Peptide deformylase from Actinomycetes presents a mixed chemical problem at this site: a binder has to cover exposed phenylalanine, leucine and proline side chains while accommodating the arginines around them. Every effect on binding described here, like every structure, came from a predictive model rather than a laboratory test.

Target sequence: MTVRPIRIFGDPVLRTEADPVTAFDAELRALVADLEDTVRVPGRAGVAAPQIGVSLRAFSYNVAGQVGHMINPVLSDFDGEQDDDEACLSLPGLGFPTKRALSVIARGFDQHGEPLIIEGTGFLARALQHETDHLAGTLYIDTLTGDVRRQALRELRRVRPAPQSR

Starting minibinder, 75 residues: PSKREQLVRNQRIYDENDVGYRAAKRAWDRLAAASIRDGTLKENALALWDLTLLASEHESVRDDARDRMDEIRQQ

Here is the predicted structure of the unmutated complex.
Amino acid sequence: MTVRPIRIFGDPVLRTEADPVTAFDAELRALVADLEDTVRVPGRAGVAAPQIGVSLRAFSYNVAGQVGHMINPVLSDFDGEQDDDEACLSLPGLGFPTKRALSVIARGFDQHGEPLIIEGTGFLARALQHETDHLAGTLYIDTLTGDVRRQALRELRRVRPAPQSR
Amino acid sequence: PSKREQLVRNQRIYDENDVGYRAAKRAWDRLAAASIRDGTLKENALALWDLTLLASEHESVRDDARDRMDEIRQQ
């Protein structure tokens, strides 16, 4: 049980399609504990397993004081639209207007393998879409188009860490 | 510029940036595989950042050109 370091832009694990979970065992429950501890850090709304270096289809969320998780999520029933700033722990210090469905249904399993359904609207719907994208190797900046995408890429070039003198 | 001239220009932009995207992606793939194999991800993090960004930049320009051509063809 620990807060895990967040993998950042460029890390190959963030661009890899995560594997489905096939065993609901003690190792999975340890992963879920780490995901939930990591998402409890103030200001965090979601953490996908790839962001802590584990290429499995699992995430945690922390929205409106509710901490939870989902294993092998599938999204459906996308409806409406919202266009607000979205940010990602793997792209620290950045945020851009990102279009998402206003509502979505996420279906998957809990850490014990029991079926789980989350009906998300607004910010929760944004978090569910954001975290599920990570499991496909997609960063939210990949969904941007036109001027916003160009702006996002310019900002990523500007905020590039300087080479360390060593 | 005519409809045909606009399509030719955008096809050129698309083709050039598709080449750039594929080259950047191949370079990224090689460095990522080497970094994982050799345990050098920390040492190569900035190079991986640069290649990811370069590929994304080419992809953005390529996809914009495709979208413009799609719009022109719909008129």
């Amino acid at each position: 049980m620990t807060v895990r370091p967040i993998r950042i832009f460029g890390d190959p694990v963030l661009r890899t399609e995560a594997d489905p979970v096939t065993a609901f065992d003690a190792e999975l429950r340890a992963l879920v504990a780490d995901l939930e501890d990591t998402v409890r850090v103030p200001g965090r709304a979601g953490v996908a397993a790839p962001q802590i270096g584990v290429s499995l289809r699992a995430f945690s969320y922390n929205v409106a004081g509710q901490v939870g998780h989902m294993i092998n999520p599938v999204l459906s029933d996308f409806d409406g639209e919202q266009d607000d700033d979205e940010a990602c722990l793997s792209l620290p210090g950045l945020g851009f207007p990102t279009k998402r469905a206003l509502s979505v249904i996420a279906r998957g399993f809990d850490q014990h393998g029991e079926p789980l359904i989350i009906e998300g609207t607004g910010f929760l719907a944004r978090a569910l879409q954001h975290e599920t994208d990570h499991l496909a190797g997609t960063l939210y900046i990949d969904t941007l188009t036109g001027d916003v995408r160009r702006q996002a890429l310019r900002e990523l070039r500007r905020v590039r860490p300087a080479p360390q003198s060593r | 510029p005519s409809k045909r001239e606009q399509l030719v220009r955008n096809q050129r932009i698309y083709d050039e940036n598709d080449v750039g995207y594929r080259a950047a992606k191949r370079a990224w793939d090689r460095l990522a595989a080497a970094s994982i194999r050799d345990g050098t991800l920390k040492e190569n993090a900035l190079a991986l950042w640069d290649l990811t960004l370069l590929a994304s930049e080419h992809e953005s320009v390529r996809d914009d050109a495709r979208d413009r051509m799609d719009e022109i063809r719909q008129q």

Initially, the binder's first helix met target Pro12 and Arg15 through Trp28. Its second helix laid Trp49 and Leu53 against target Phe9 and Leu156, and offered acidic side chains to Arg149, Arg150, Arg157 and Arg160.

The L46A candidate was compared with the starting design, and its predicted binding was judged worse. Binder Leu46 had rested on target Arg160 and Pro161, which alanine scarcely reached, and binder Leu53 also left target Phe9. A methyl group was probably too small to cover this loop, and leucine stayed.

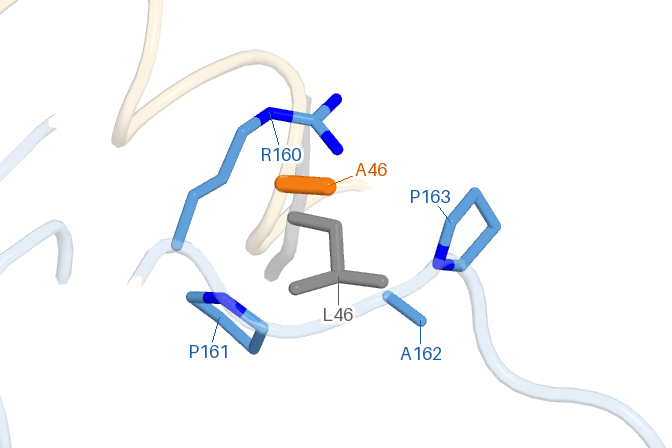
L46A beside target Arg160 and Pro161, with the old side chain gray, the new one orange and target residues blue. Throughout, dashed lines are the polar contacts of just the one model drawn; the text follows the consensus of the predictions, so the two can differ.

For S56N, predicted binding was higher. Binder Ser56 had only grazed target Arg15 and Leu153, whereas the longer asparagine hydrogen-bonded to Arg149 and lay against Leu153. Arg149 also changed partners, releasing binder Ser60, Asp63 and Asp64 and pairing with Glu59. The amide's reach plausibly explained the gain, and this became the working design.

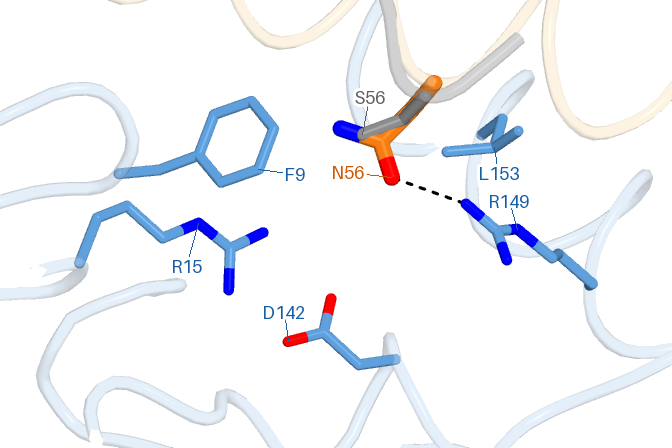
S56N with target Arg15, Arg149 and Leu153.

Computed against the working design, E57R was strongly negative for binding. Binder Glu57 had leaned on target Leu153 and formed a salt bridge with Arg157. The variant could not be placed reliably, so repulsion between the two arginines was only a likely explanation. Glutamate was kept.

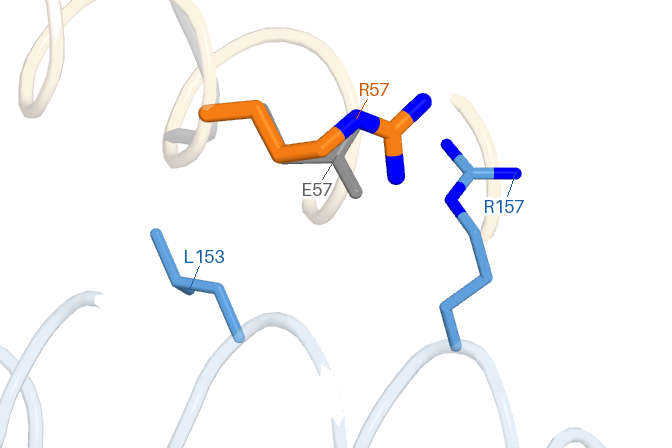
E57R laid onto the earlier design's pose, near target Leu153 and Arg157.

With E57R/S60Q, the modelled interaction was severely undermined, again leaving the binding geometry uncertain. Binder Ser60 had sat just at the edge of target Arg149, Arg150 and Leu153. Glutamine there did not rescue the charge reversal, and its own effect could not be separated. Neither substitution was retained.

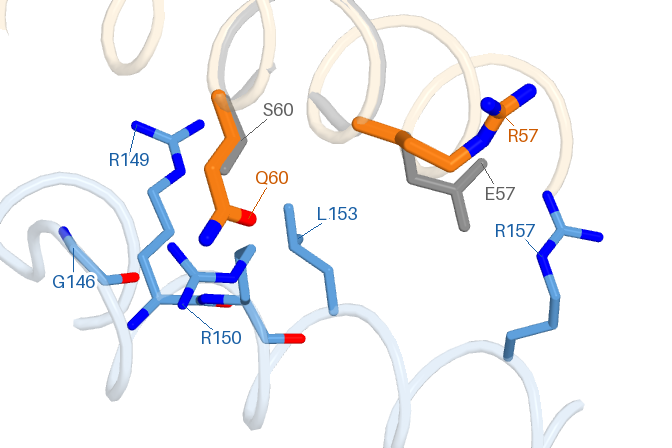
E57R/S60Q laid onto the earlier design's pose, near target Arg149, Arg150, Leu153 and Arg157.

Predicted affinity after L46E was greatly reduced. Binder Leu46's contact with target Arg160 and Pro161 gave way to no dependable arrangement. An acid might have seemed a natural partner for Arg160, but this result and the alanine one suggested a need for nonpolar bulk. Leucine remained.

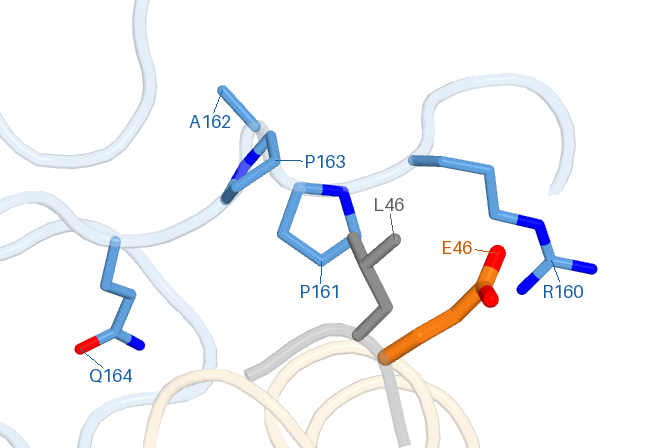
L46E beside target Arg160, Pro161 and Pro163.

D50Y/N56Y left predicted binding about as it was. Binder Tyr50 lay against target Arg157, giving up the aspartate's salt bridge to Arg160. Binder Tyr56 exchanged the Arg149 hydrogen bond for bonds to Arg15 and Asp142, and its ring touched Phe9, Ile141 and Leu153. Gains and losses may have cancelled, and the pair was not adopted.

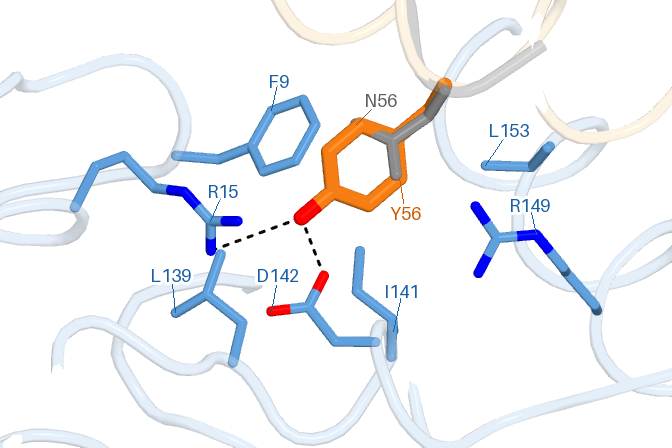
The N56Y substitution among target Phe9, Arg15, Ile141, Asp142 and Leu153.

The N56E candidate was judged a worse binder than the working design in the prediction. Glutamate kept the contact with target Leu153 and formed a salt bridge to Arg15, but lost the Arg149 hydrogen bond and came close to the like-charged Asp142. Binder Trp28 also left Arg15. The new bridge apparently did not cover these costs, so Asn56 stayed.

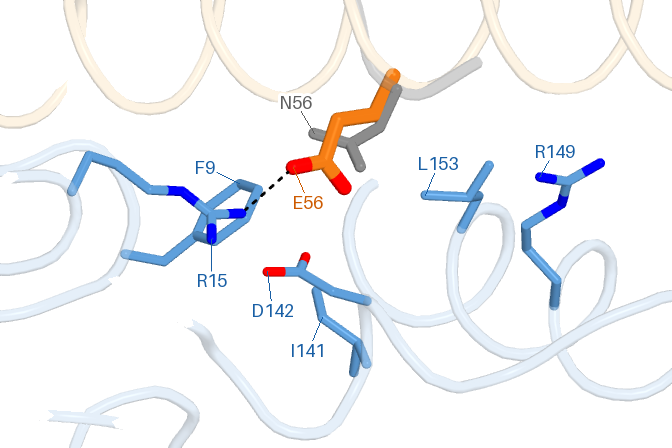
N56E between target Arg15, Asp142 and Arg149.

For L41S, expected binding was far lower, and the substitution was dropped. Binder Leu41 had covered target Pro12, whereas serine found no lasting partner. The interface shifted: binder Leu48 moved onto Pro12 and new backbone hydrogen bonds appeared, but binder Trp28 lost its bond to the Gly10 backbone, Trp49 left Ile8 and Leu53 left Leu153. Leucine probably helped seat the whole binder.

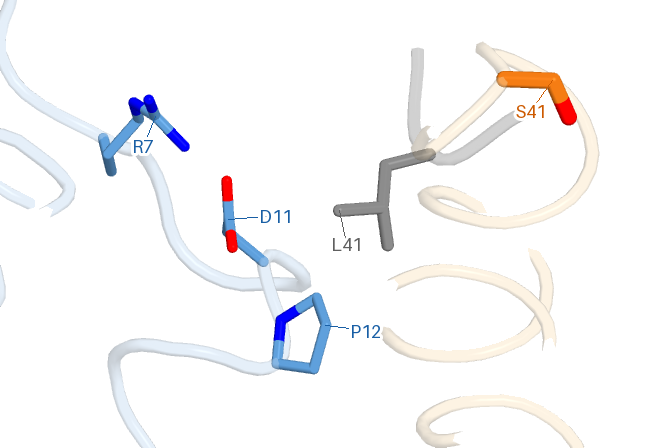
L41S beside target Asp11 and Pro12.

The computed outcome of E57Q/E59D was sharply negative for binding, with no trustworthy model of the complex. Binder Glu57 and Glu59 had formed salt bridges with target Arg157 and Arg149, respectively. One substitution removed a charge and the other shortened its reach, but the loss could not be apportioned. Both glutamates stayed.

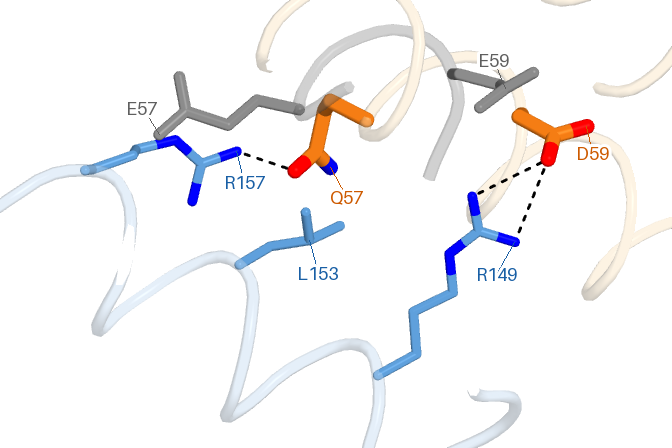
E57Q/E59D near target Arg149, Leu153 and Arg157.

E59M badly undermined the modelled interaction and was set aside. Methionine could not replace the glutamate's salt bridge and hardly met target Arg149. Binder Asp63 took up that arginine, while Asn56 lost both its hydrogen bond and its Leu153 contact. The acid at 59 may therefore have held Arg149 where Asn56 could use it.

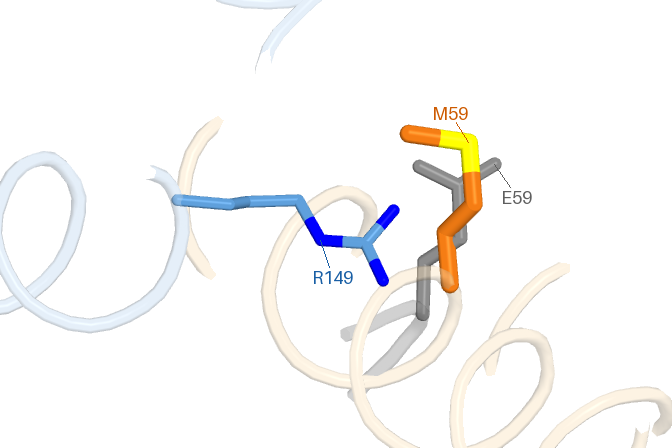
E59M beside target Arg149.

Predicted affinity after W28Y/W49F was improved, and both substitutions entered the working design. Binder Tyr28 preserved the hydrogen bond to the target's Gly10 backbone but shed tryptophan's contacts with Pro12 and Arg15. Binder Phe49 kept Phe9, Leu156, Arg160 and Pro161 while releasing Ile8 and Val159, and Leu53 left Phe9. These losses did not explain the gain. Smaller rings may have fitted more easily, but neither could be credited alone.

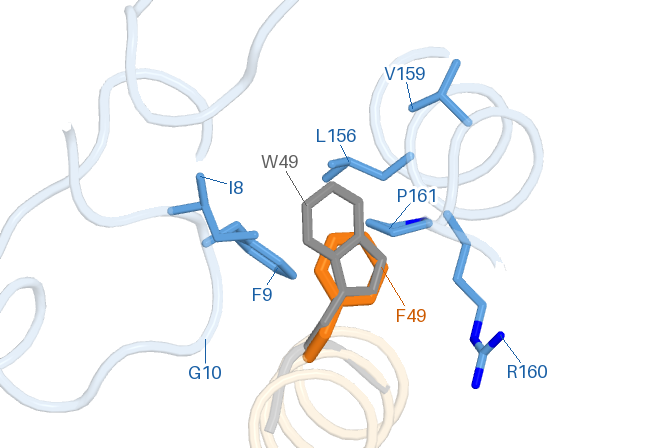
The W49F substitution among target Phe9, Leu156, Arg160 and Pro161.

L41Y/E59D weakened predicted binding and was not kept. Binder Tyr41 still covered target Pro12, although Ile36 lost contact with it. Binder Asp59 maintained the salt bridge to Arg149, joined by Asp63. With both original roles filled, the cause was unclear, though the larger ring may have displaced Ile36.

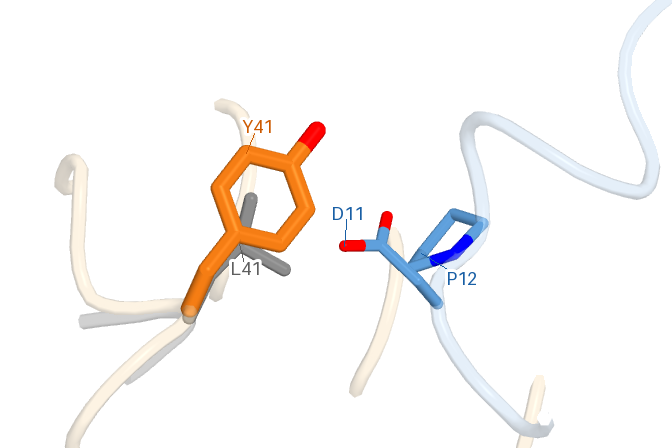
The L41Y substitution beside target Asp11 and Pro12.

The L46I/N56D candidate was judged roughly equivalent in predicted binding, so the working design stood. Binder Ile46 touched target Pro161 and Pro163, just as leucine had by this stage, and Leu53 regained Phe9. Binder Asp56 kept Leu153 and replaced the amide's hydrogen bond with salt bridges to Arg15 and Arg149, but sat near Asp142. Unlike glutamate, it retained Arg149, which perhaps offset that repulsion.

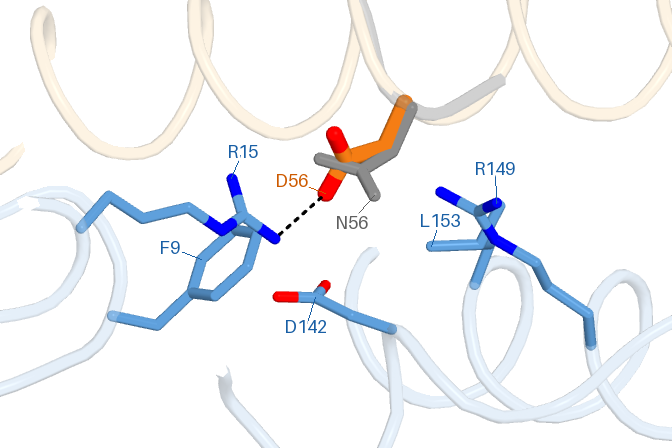
The N56D substitution between target Arg15, Asp142 and Arg149.

For E57L, modelled binding was lower. Leucine preserved the contact with target Leu153 but could not form the Arg157 salt bridge, and binder Asp50 stopped lying against Arg160. The penalty was milder than with arginine, consistent with losing an attraction without adding a repulsion. Glu57 was retained.

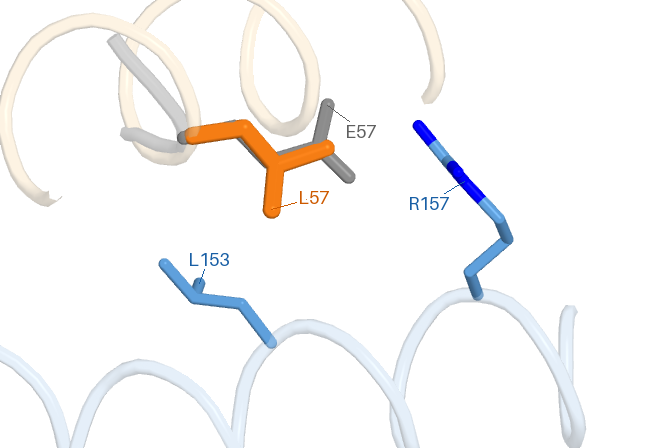
E57L beside target Leu153 and Arg157.

Computed against the working design, T52D was positive for binding and was carried forward. Binder Thr52 had touched only target Phe9; aspartate kept that contact and added a salt bridge to Arg15. Binder Tyr28 gained Arg15, Leu48 gained Pro12 and Leu53 regained Phe9, while Ile36 left Pro12. Position 52 seemed to reach Arg15 without the clash with Asp142 seen for acids at 56.

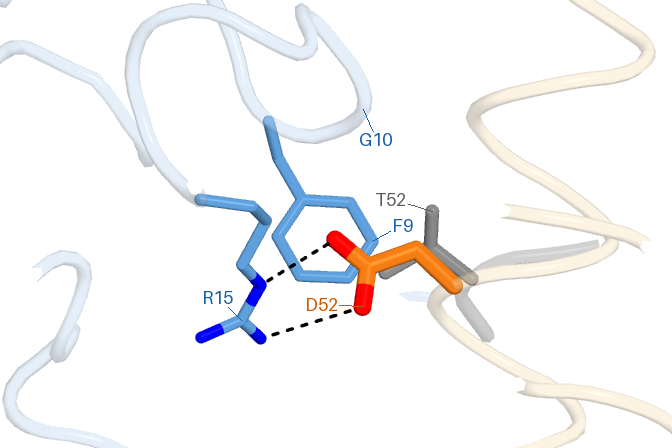
T52D beside target Phe9 and Arg15.

With L46W/L48D, the predicted interaction was heavily undermined, and neither substitution was kept. Binder Trp46 touched target Arg160 and Pro163 but lost leucine's contact with Pro161. Binder Asp48 met Gly10 instead of covering Pro12. Either an oversized ring or a charge in a nonpolar patch could have been responsible.

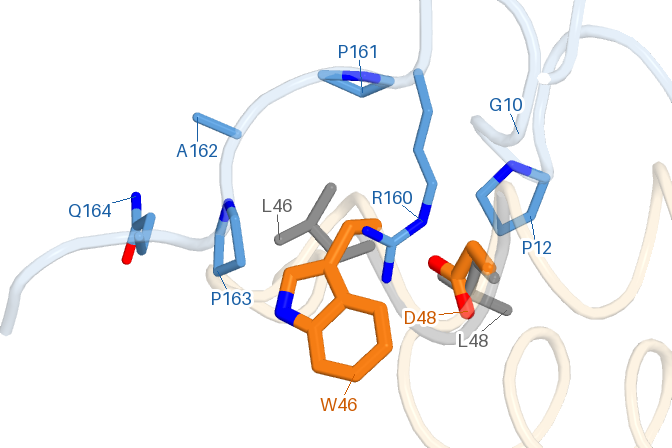
L46W/L48D near target Gly10, Pro12, Arg160, Pro161 and Pro163.

The best design overall carried W28Y/W49F/T52D/N56 in place of the original residues, the last arising from S56N. It was predicted to bind far better than the start, with a confidently modelled interface.

Final sequence: PSKREQLVRNQRIYDENDVGYRAAKRAYDRLAAASIRDGTLKENALALFDLDLLANEHESVRDDARDRMDEIRQQ

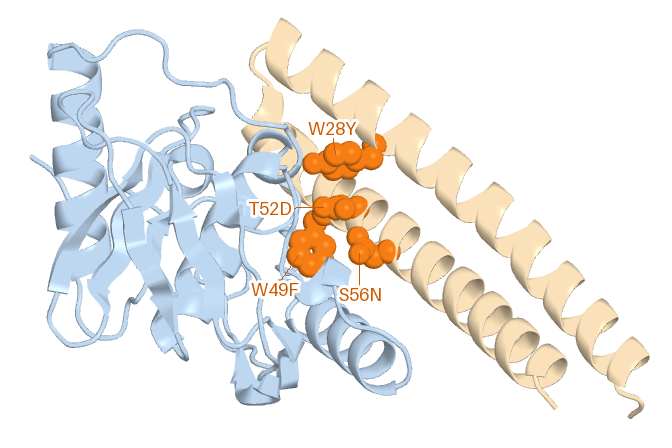
The final complex, with the target pale blue, the binder pale orange and side chains that differ from the start as orange spheres.

The predictions favored a nonpolar core edged with well-placed acids. In the core, binder Leu41 and Leu48 covered target Pro12, Leu46 covered Pro161 and Pro163, and Phe49 and Leu53 shared Phe9 and Leu156. Medium-sized aliphatic side chains suited 41 and 46, with isoleucine apparently tolerated at 46. Tyrosine at 28, bonded to the Gly10 backbone, was favored together with phenylalanine at 49.

Around that core, the models favored binder Asp52 facing target Arg15, Glu57 facing Arg157 and Glu59 facing Arg149, with neutral Asn56 also bonding to Arg149. Binder Asp50 and Asp64 paired with Arg160 and Arg150, although neither was tested alone. The predictions argued against shrinking 41 or 46, placing glutamate at 46 or 56, removing the charge at 57 or 59, and especially reversing it at 57. Bulkier rings at 41 and 46 and aspartate at 48 were also suspect, but appeared only in paired substitutions.